Shaping a minibinder for Hpa3

The target is Hpa3, a protein from Xanthomonas; the sequence used here may cover just one domain of it.

Target sequence: MILESHNQTAATTAFFIGLSACLGLPGELAQRLGEGETILGPAGMLCRVHTQGQPGELMAFPEVILPLAARELGGEEVVMLLSLQEQLLTEYGWRLTLSDLGLLCVCPLLLVRTPEEVAAALDRGQVVARVVLDALATQVDKTQEVAS

The site spans a helical stretch and neighbouring strands and loops, mixing hydrophobic and charged side chains. The binder is a helical miniprotein of 71 residues.

Starting binder: QPEEEYFESILRTIREMLDEDEAEALEAAMEPNGGSSFSALWQFLRDNESNAKEIFLMILSAAREAYRERR

Folding the sequences together gives this model.
């Protein structure tokens, strides 16, 4: 047991109520999000938010998860994604990473603290996730063209 | 600069995975470009696909750990 698991205080609850209002989430999804669960966000992307710290000094770790197992990607795709990472850093300030289950994931570089900042990050993360998905779709087409 | 740190993290990860002969091949491929060209690095990885996937997974895993350890 850790102190962070006991930090579902009034302040932590207020944070996730505020976040859910910013995102337009119904209360059941808001509660699941506050429990650290991955949920389907309002724009149709998988979202997760993890928090650490004390009330008033919470740090939030939003992430957007893609439905792609990283281990299933081919060599051409992984090299393309490694090179795309530079663009994601410079244009968006976001990074490729992995979820706990090995799915491809994107997360922001900048620390966020308020519900408004986290909601904005999740909105931005959906754009970043779309860029990644579109790049993968283009790469698959190129791979099939070479093979044919 | 985040992109420079990213480039350095890729190189560090590669060096941890390569044997001495492979590491010498990487250094030779990078040498005409001063050892910092993304273009030469991507070509090296395309020529070494079996290693590229493991490098990719290590880089993403390290990014996850770094993200969760921010304070």
């Amino acid at each position: 047991m850790i102190l962070e698991s006991h930090n579902q205080t009034a302040a932590t609850t207020a944070f996730f109520i505020g976040l859910s209002a910013c995102l337009g989430l119904p209360g059941e999804l808001a509660q699941r999000l506050g429990e650290g669960e991955t949920i389907l966000g309002p724009a149709g992307m998988l979202c997760r938010v993890h928090t650490q710290g004390q009330p008033g000094e919470l740090m939030a770790f939003p992430e957007v998860i893609l439905p792609l197992a990283a281990r299933e990607l081919g060599g051409e795709e992984v090299v393309m994604l490694l090179s795309l990472q530079e663009q994601l850093l410079t244009e968006y300030g976001w990074r490729l990473t992995l979820s706990d289950l090995g799915l491809l994931c994107v997360c922001p570089l900048l620390l966020v603290r308020t519900p408004e900042e986290v909601a904005a990050a999740l909105d931005r993360g959906q754009v970043v996730a779309r860029v990644v998905l579109d790049a993968l779709a283009t790469q698959v087409d190129k791979t099939q063209e070479v093979a044919s | 600069q985040p992109e420079e740190e990213y480039f350095e993290s890729i190189l560090r990860t590669i060096r941890e995975m390569l044997d001495e002969d492979e590491a010498e091949a990487l250094e030779a491929a990078m040498e005409p470009n001063g050892g910092s060209s993304f273009s030469a690095l991507w070509q090296f990885l395309r020529d070494n696909e079996s290693n590229a996937k493991e490098i990719f997974l290590m880089i993403l895993s390290a990014a996850r750990e770094a993200y969760r350890e921010r304070r």

Every structure here is computed, and every verdict on binding comes from a predicted score for the interface, not a measurement. Each design is compared with the baseline, the best sequence so far. All swaps are in the binder.

1. Q: Phe38, in the binder's third helix, rests against target Glu86. What does F38Q do?

A: Predicted binding is stronger, and this becomes the baseline. Gln38 hydrogen-bonds to Glu86, and binder Leu45 picks up target Val79. An amide probably suits a carboxylate neighbour better than a hydrophobic ring does.

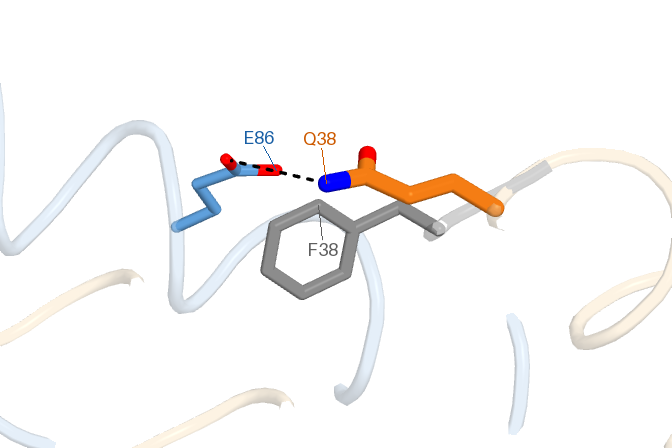
F38Q beside target Glu86, with the old side chain in gray, the new one in orange and target residues in blue. Throughout, dashed lines are the polar contacts of just the one model drawn; the description keeps to bonds found in a majority of the models.

2. Q: Glu3, in the binder's first helix, touches target Glu86 and hydrogen-bonds to Thr90. Binder Lys53, in the fourth helix, bonds to the target's Leu73 backbone and touches Gly75. How do E3V and K53Q fare together?

A: The design ranks higher, so both swaps stay. Val3 packs against target Glu86 and Leu89, while Gln53 retains the backbone bond; Gln38 loses its hydrogen bond. Removing an acid beside Glu86 may help, but the swaps' effects cannot be separated.

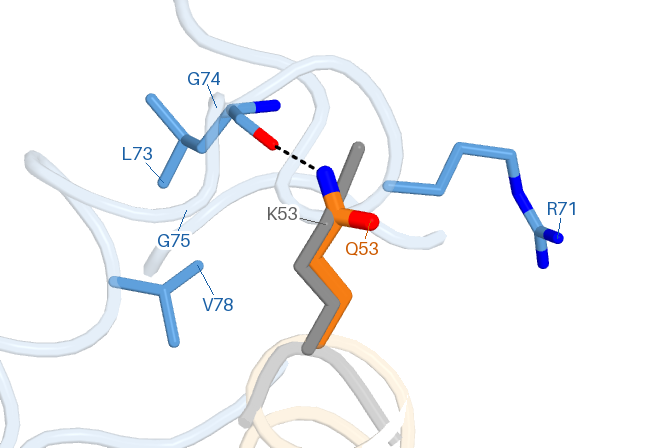
K53Q with target Arg71, Leu73, Gly75 and Val78.

3. Q: Binder Tyr6 bonds to the target's Leu82 backbone, Trp42 covers target Val79, Leu82 and Ser83, Leu45 grazes that patch, and Arg70 bonds to the target's Leu109 backbone. What follows from Y6H, W42F, L45I and R70F?

A: The modelled interaction gets much weaker, and the baseline stands. His6 bonds to target Arg95 instead, Phe42 misses Val79, Ile45 touches Leu82, and Phe70 lies on Leu110 and Leu111. Lost backbone bonds and smaller rings at 6 and 42 are plausible causes, none isolated.

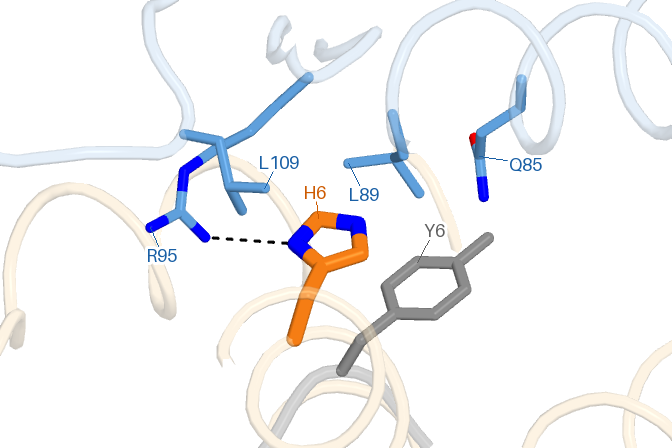
Y6H with target Gln85, Leu89, Arg95 and Leu109.

4. Q: Binder Arg68, in the fourth helix, forms a salt bridge with target Glu63 but sits near the like-charged Arg48. What about R68L?

A: The ranking holds about level, and the swap is dropped. Leu68 settles against target His50. Losing an attraction and a repulsion together may roughly cancel out.

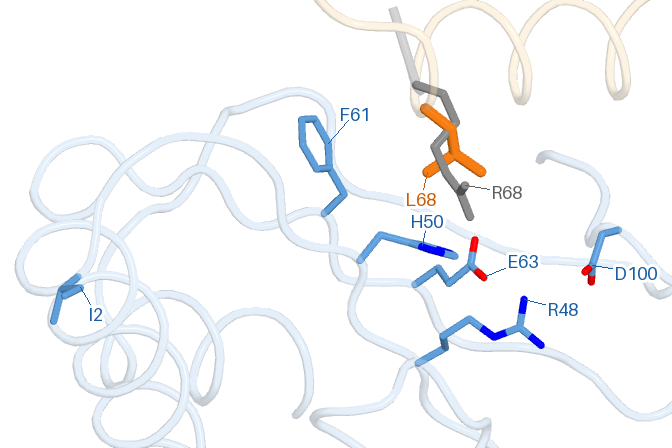
R68L with target Arg48, His50 and Glu63.

5. Q: Binder Arg70 touches target Leu111 besides bonding to the Leu109 backbone, while Arg71, in the terminal loop, brushes target Gln52 and Met59. What do R70Q and R71S bring?

A: Predicted binding is essentially unchanged, and neither is kept. Gln70 retains only the Leu111 contact, and Ser71 hydrogen-bonds to Gln52. One bond perhaps substitutes for the other.

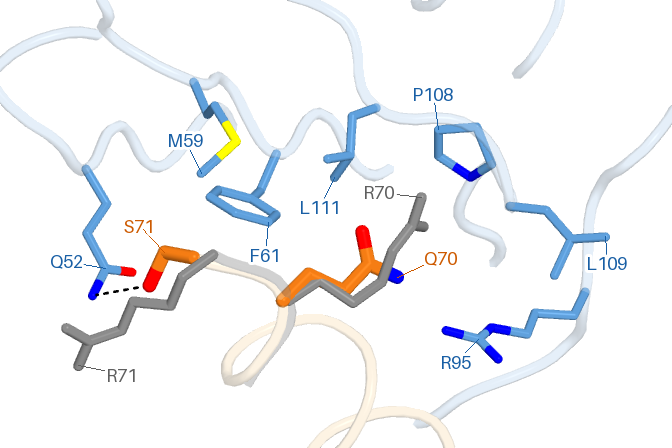
R70Q and R71S with target Gln52, Met59, Leu109 and Leu111.

6. Q: Binder Gln38 skims target Glu86, and Ala52 skims Val78 and Val79. Binder Phe56 nestles among target Leu73, Val78, Leu81 and Leu82, while Arg64 meets Thr97 and Leu98 and pairs with Asp100. How does the combination Q38L, A52G, F56Y and R64F rank?

A: It ranks far lower and is discarded. No reliable pose emerges, so contacts cannot explain why. Glycine might loosen the fourth helix, or the Tyr56 hydroxyl might fit poorly among hydrophobic neighbours.

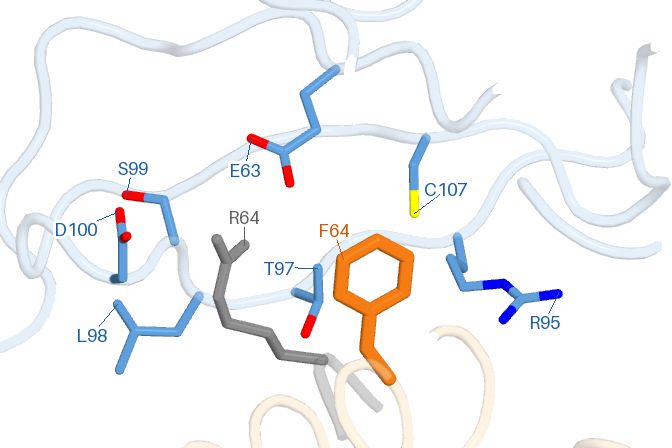
R64F with target Glu63, Thr97, Leu98 and Asp100.

7. Q: Ser36, in the binder's third helix, has no consistent contact with the target. Does S36N matter?

A: The modelled interaction stays about the same, as does the baseline. Asn36 also has no regular partner, which probably explains the indifference.

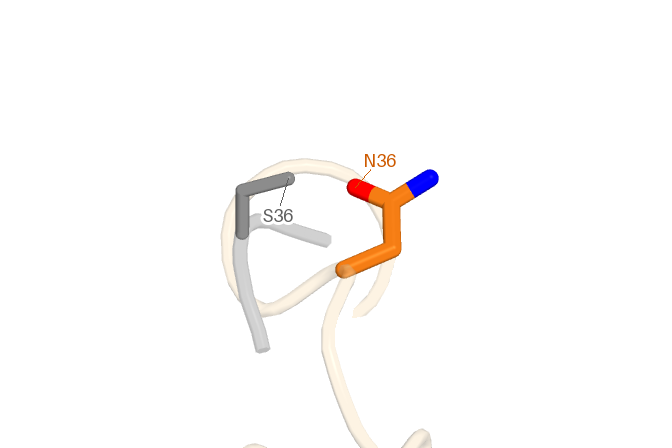
S36N, with no target residue near enough to draw.

8. Q: Along the binder's fourth helix, Leu57 touches target Ala70 and Arg71, Arg64 pairs with Asp100, Arg68 pairs with Glu63, and Arg70 bonds to the Leu109 backbone. What happens with L57F, R64Y, R68K and R70L?

A: The set is predicted to strengthen binding and becomes the baseline. Tyr64 hydrogen-bonds to target Arg48 and Glu63 and lies across Thr97, Leu98, Ser99, Asp100 and Cys107. Phe57 meets target Leu98, Leu70 meets Phe61, and Lys68 just grazes Asp100. Tyrosine's broad ring and polar tip look well matched to this mixed surface, though the gain belongs to the whole set.

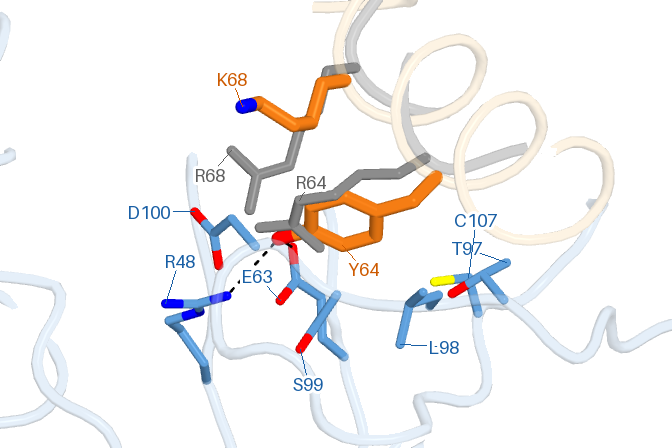
R64Y and R68K with target Arg48, Glu63, Leu98, Asp100 and Cys107.

9. Q: Binder Trp42 lies on target Val79, Leu82 and Ser83, and Tyr64 spans the strands while bonding to Arg48 and Glu63. What is the effect of W42R with Y64K?

A: Predicted binding is much weaker, so both are rejected. Arg42 forms a salt bridge with target Glu86; Lys64 forms one with Asp100 and makes a backbone bond to Thr97. These apparently cannot replace the aromatic packing, but the pair alone cannot apportion blame.

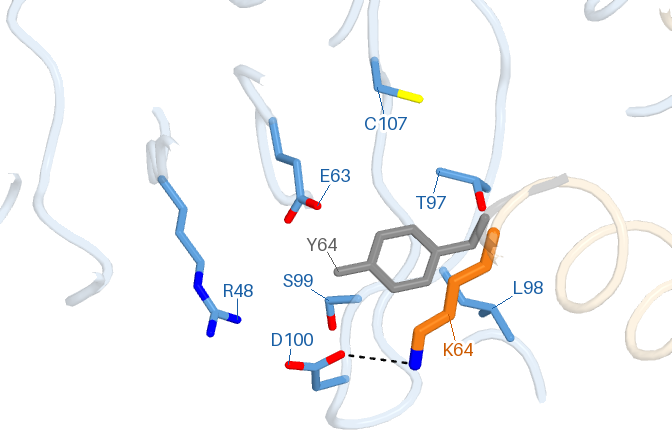
Y64K with target Arg48, Glu63, Thr97 and Asp100.

10. Q: What does W42R do alone, replacing the tryptophan on target Val79, Leu82 and Ser83?

A: This one swap is predicted to weaken binding greatly and is not kept. Arg42 again pairs with target Glu86, leaving the tryptophan's patch, and binder Tyr6 loses its bond to the Leu82 backbone. The broad ring likely both covers hydrophobic surface and steadies nearby contacts.

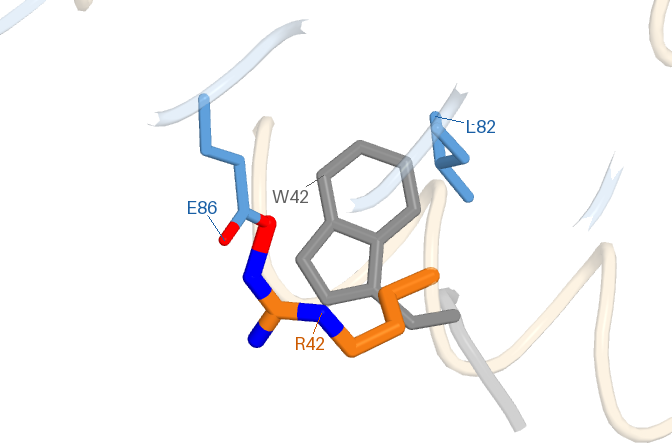
W42R with target Leu82 and Glu86.

11. Q: Binder Ser36 has no regular partner, whereas Tyr64 reaches target Arg48, Glu63 and the surrounding strands. How do S36N and Y64K combine?

A: The design ranks far below the baseline, which stays. Asn36 remains out of steady contact, and Lys64 offers only a salt bridge to target Asp100. Since S36N made little difference earlier, suspicion falls on Y64K.

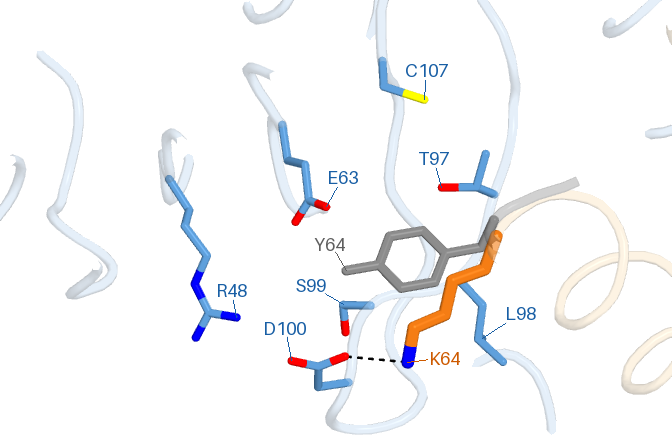
Y64K with target Arg48, Glu63, Leu98 and Asp100.

12. Q: Binder Phe7 touches target Glu86, Glu49 touches Gly75, and Phe56 fills the leucine-rich patch. Binder Leu60 lies along target Leu96 to Leu98, bonding backbone to backbone with Leu98. What comes of F7Y, E49K, F56I and L60F?

A: The modelled interaction gets far weaker, and all four are dropped. Without a trustworthy pose, the cause is uncertain. Isoleucine may underfill the patch, or phenylalanine may crowd the strand.

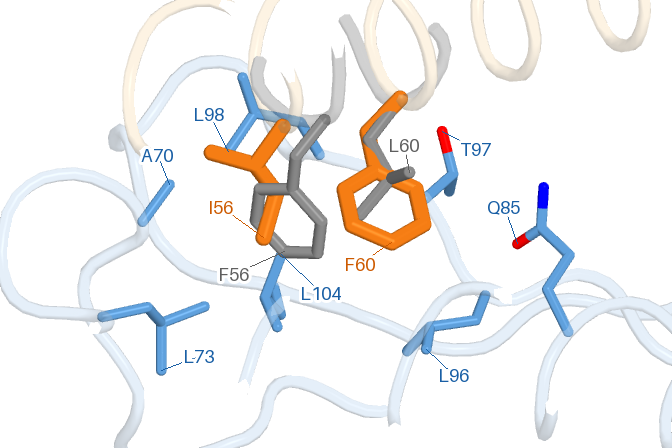
L60F and F56I with target Leu73, Leu96, Thr97, Leu98 and Leu104.

13. Q: Binder Gln38 grazes target Glu86, Leu45 touches Val79, and Glu49 touches Gly75. Binder Arg71 now bonds to target His50 and rests on Gln52 and Phe61. Where do Q38H, L45M, E49D and R71L lead?

A: They lead to a much lower rank and are set aside. The model cannot place this binder with confidence, leaving no contacts to interpret. Leucine cannot make arginine's side-chain hydrogen bond, but any of the swaps could be responsible.

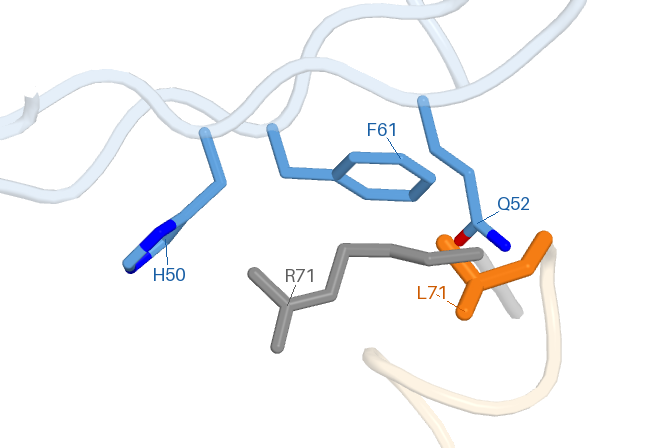
R71L with target His50, Gln52 and Phe61.

14. Q: Ala63, in the binder's fourth helix, sits against target Arg95 and Thr97. What does adding a hydroxyl through A63S do?

A: Predicted binding is weaker, so alanine stays. Ser63 hardly reaches either residue. Its hydroxyl probably adds a polar group without a partner, and serine is also less suited to a helix.

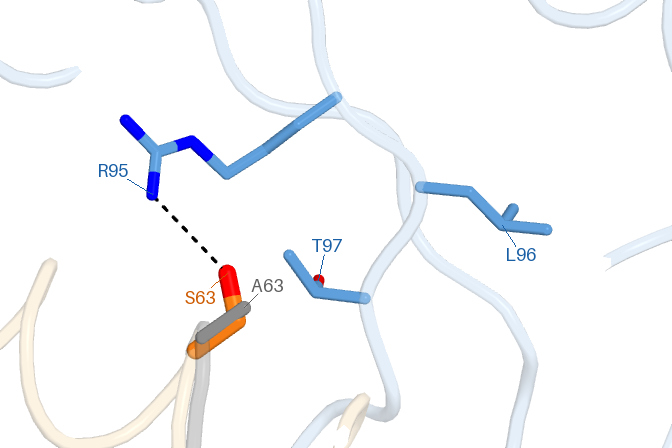
A63S with target Arg95, Leu96 and Thr97.

15. Q: Binder Leu70 leans on target Phe61. How does L70Q compare?

A: It ranks about the same, and leucine is retained. Gln70 touches target Phe61 and Leu111, while binder Arg71 lets go of His50 and Gln52. This end of the binder seems to accommodate several arrangements.

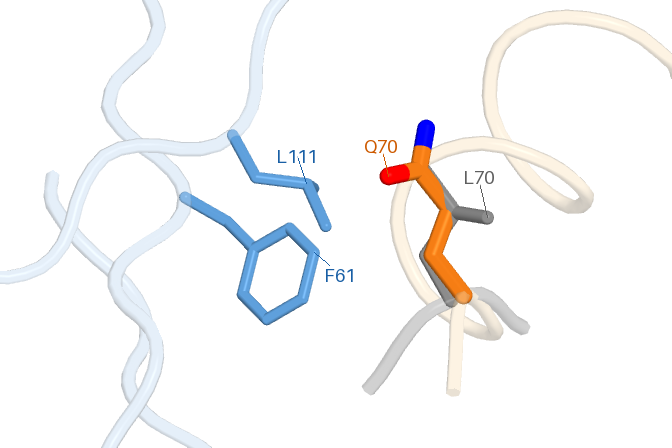
L70Q with target Phe61 and Leu111.

16. Q: Binder Tyr64 bonds to target Arg48 and Glu63 and covers Thr97 through Asp100 and Cys107. What does Y64K do by itself?

A: The modelled interaction gets much weaker, and tyrosine stays. Lys64 pairs with target Asp100 and makes a backbone bond to Thr97, but the broad packing and the bonds to Arg48 and Glu63 disappear. Binder Leu60 also loses its backbone bond to target Leu98. A flexible charged chain apparently cannot stand in for this ring.

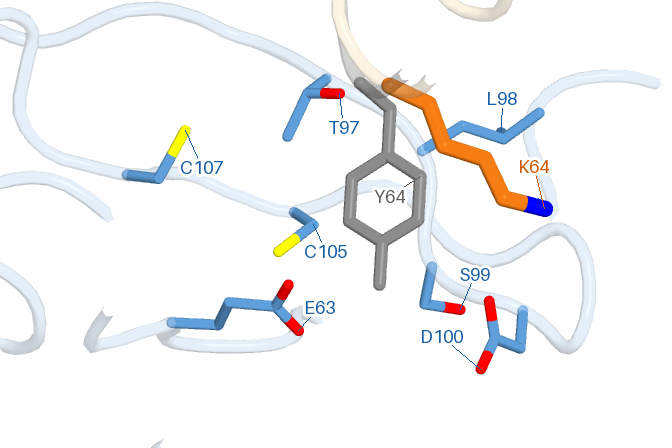
Y64K with target Glu63, Thr97, Leu98, Asp100 and Cys107.

The best overall is design 8, carrying E3V, F38Q, K53Q, L57F, R64Y, R68K and R70L. It ranks far higher than the start, with a confidently predicted interface.

Final binder: QPVEEYFESILRTIREMLDEDEAEALEAAMEPNGGSSQSALWQFLRDNESNAQEIFFMILSAAYEAYKELR

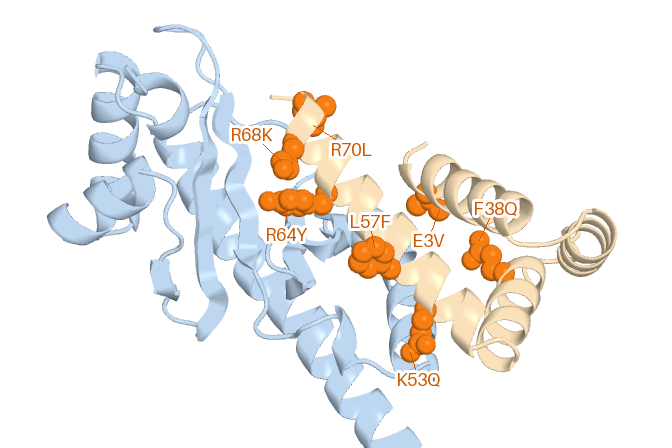
The final complex, with the target pale blue, the binder pale orange and side chains that differ from the start as orange spheres.

What does Hpa3 want from a binder? The predictions favor broad aromatic side chains at two positions: Trp42 over target Val79, Leu82 and Ser83, and Tyr64 across the strands, its hydroxyl reaching Arg48 and Glu63. They also prefer small, nonpolar Ala63 to serine and, on the starting binder, polar Gln38 to phenylalanine beside target Glu86.

Binder Phe56, Phe57 and Leu60 supply hydrophobic packing, while Tyr6, Gln53 and Tyr67 bond to the target's backbone, though none is tested alone. Binder positions 36, 68 and 70 appear tolerant of the single swaps tried. Above all, the predictions argue against trading the rings at 42 and 64 for positive side chains, even when a salt bridge results.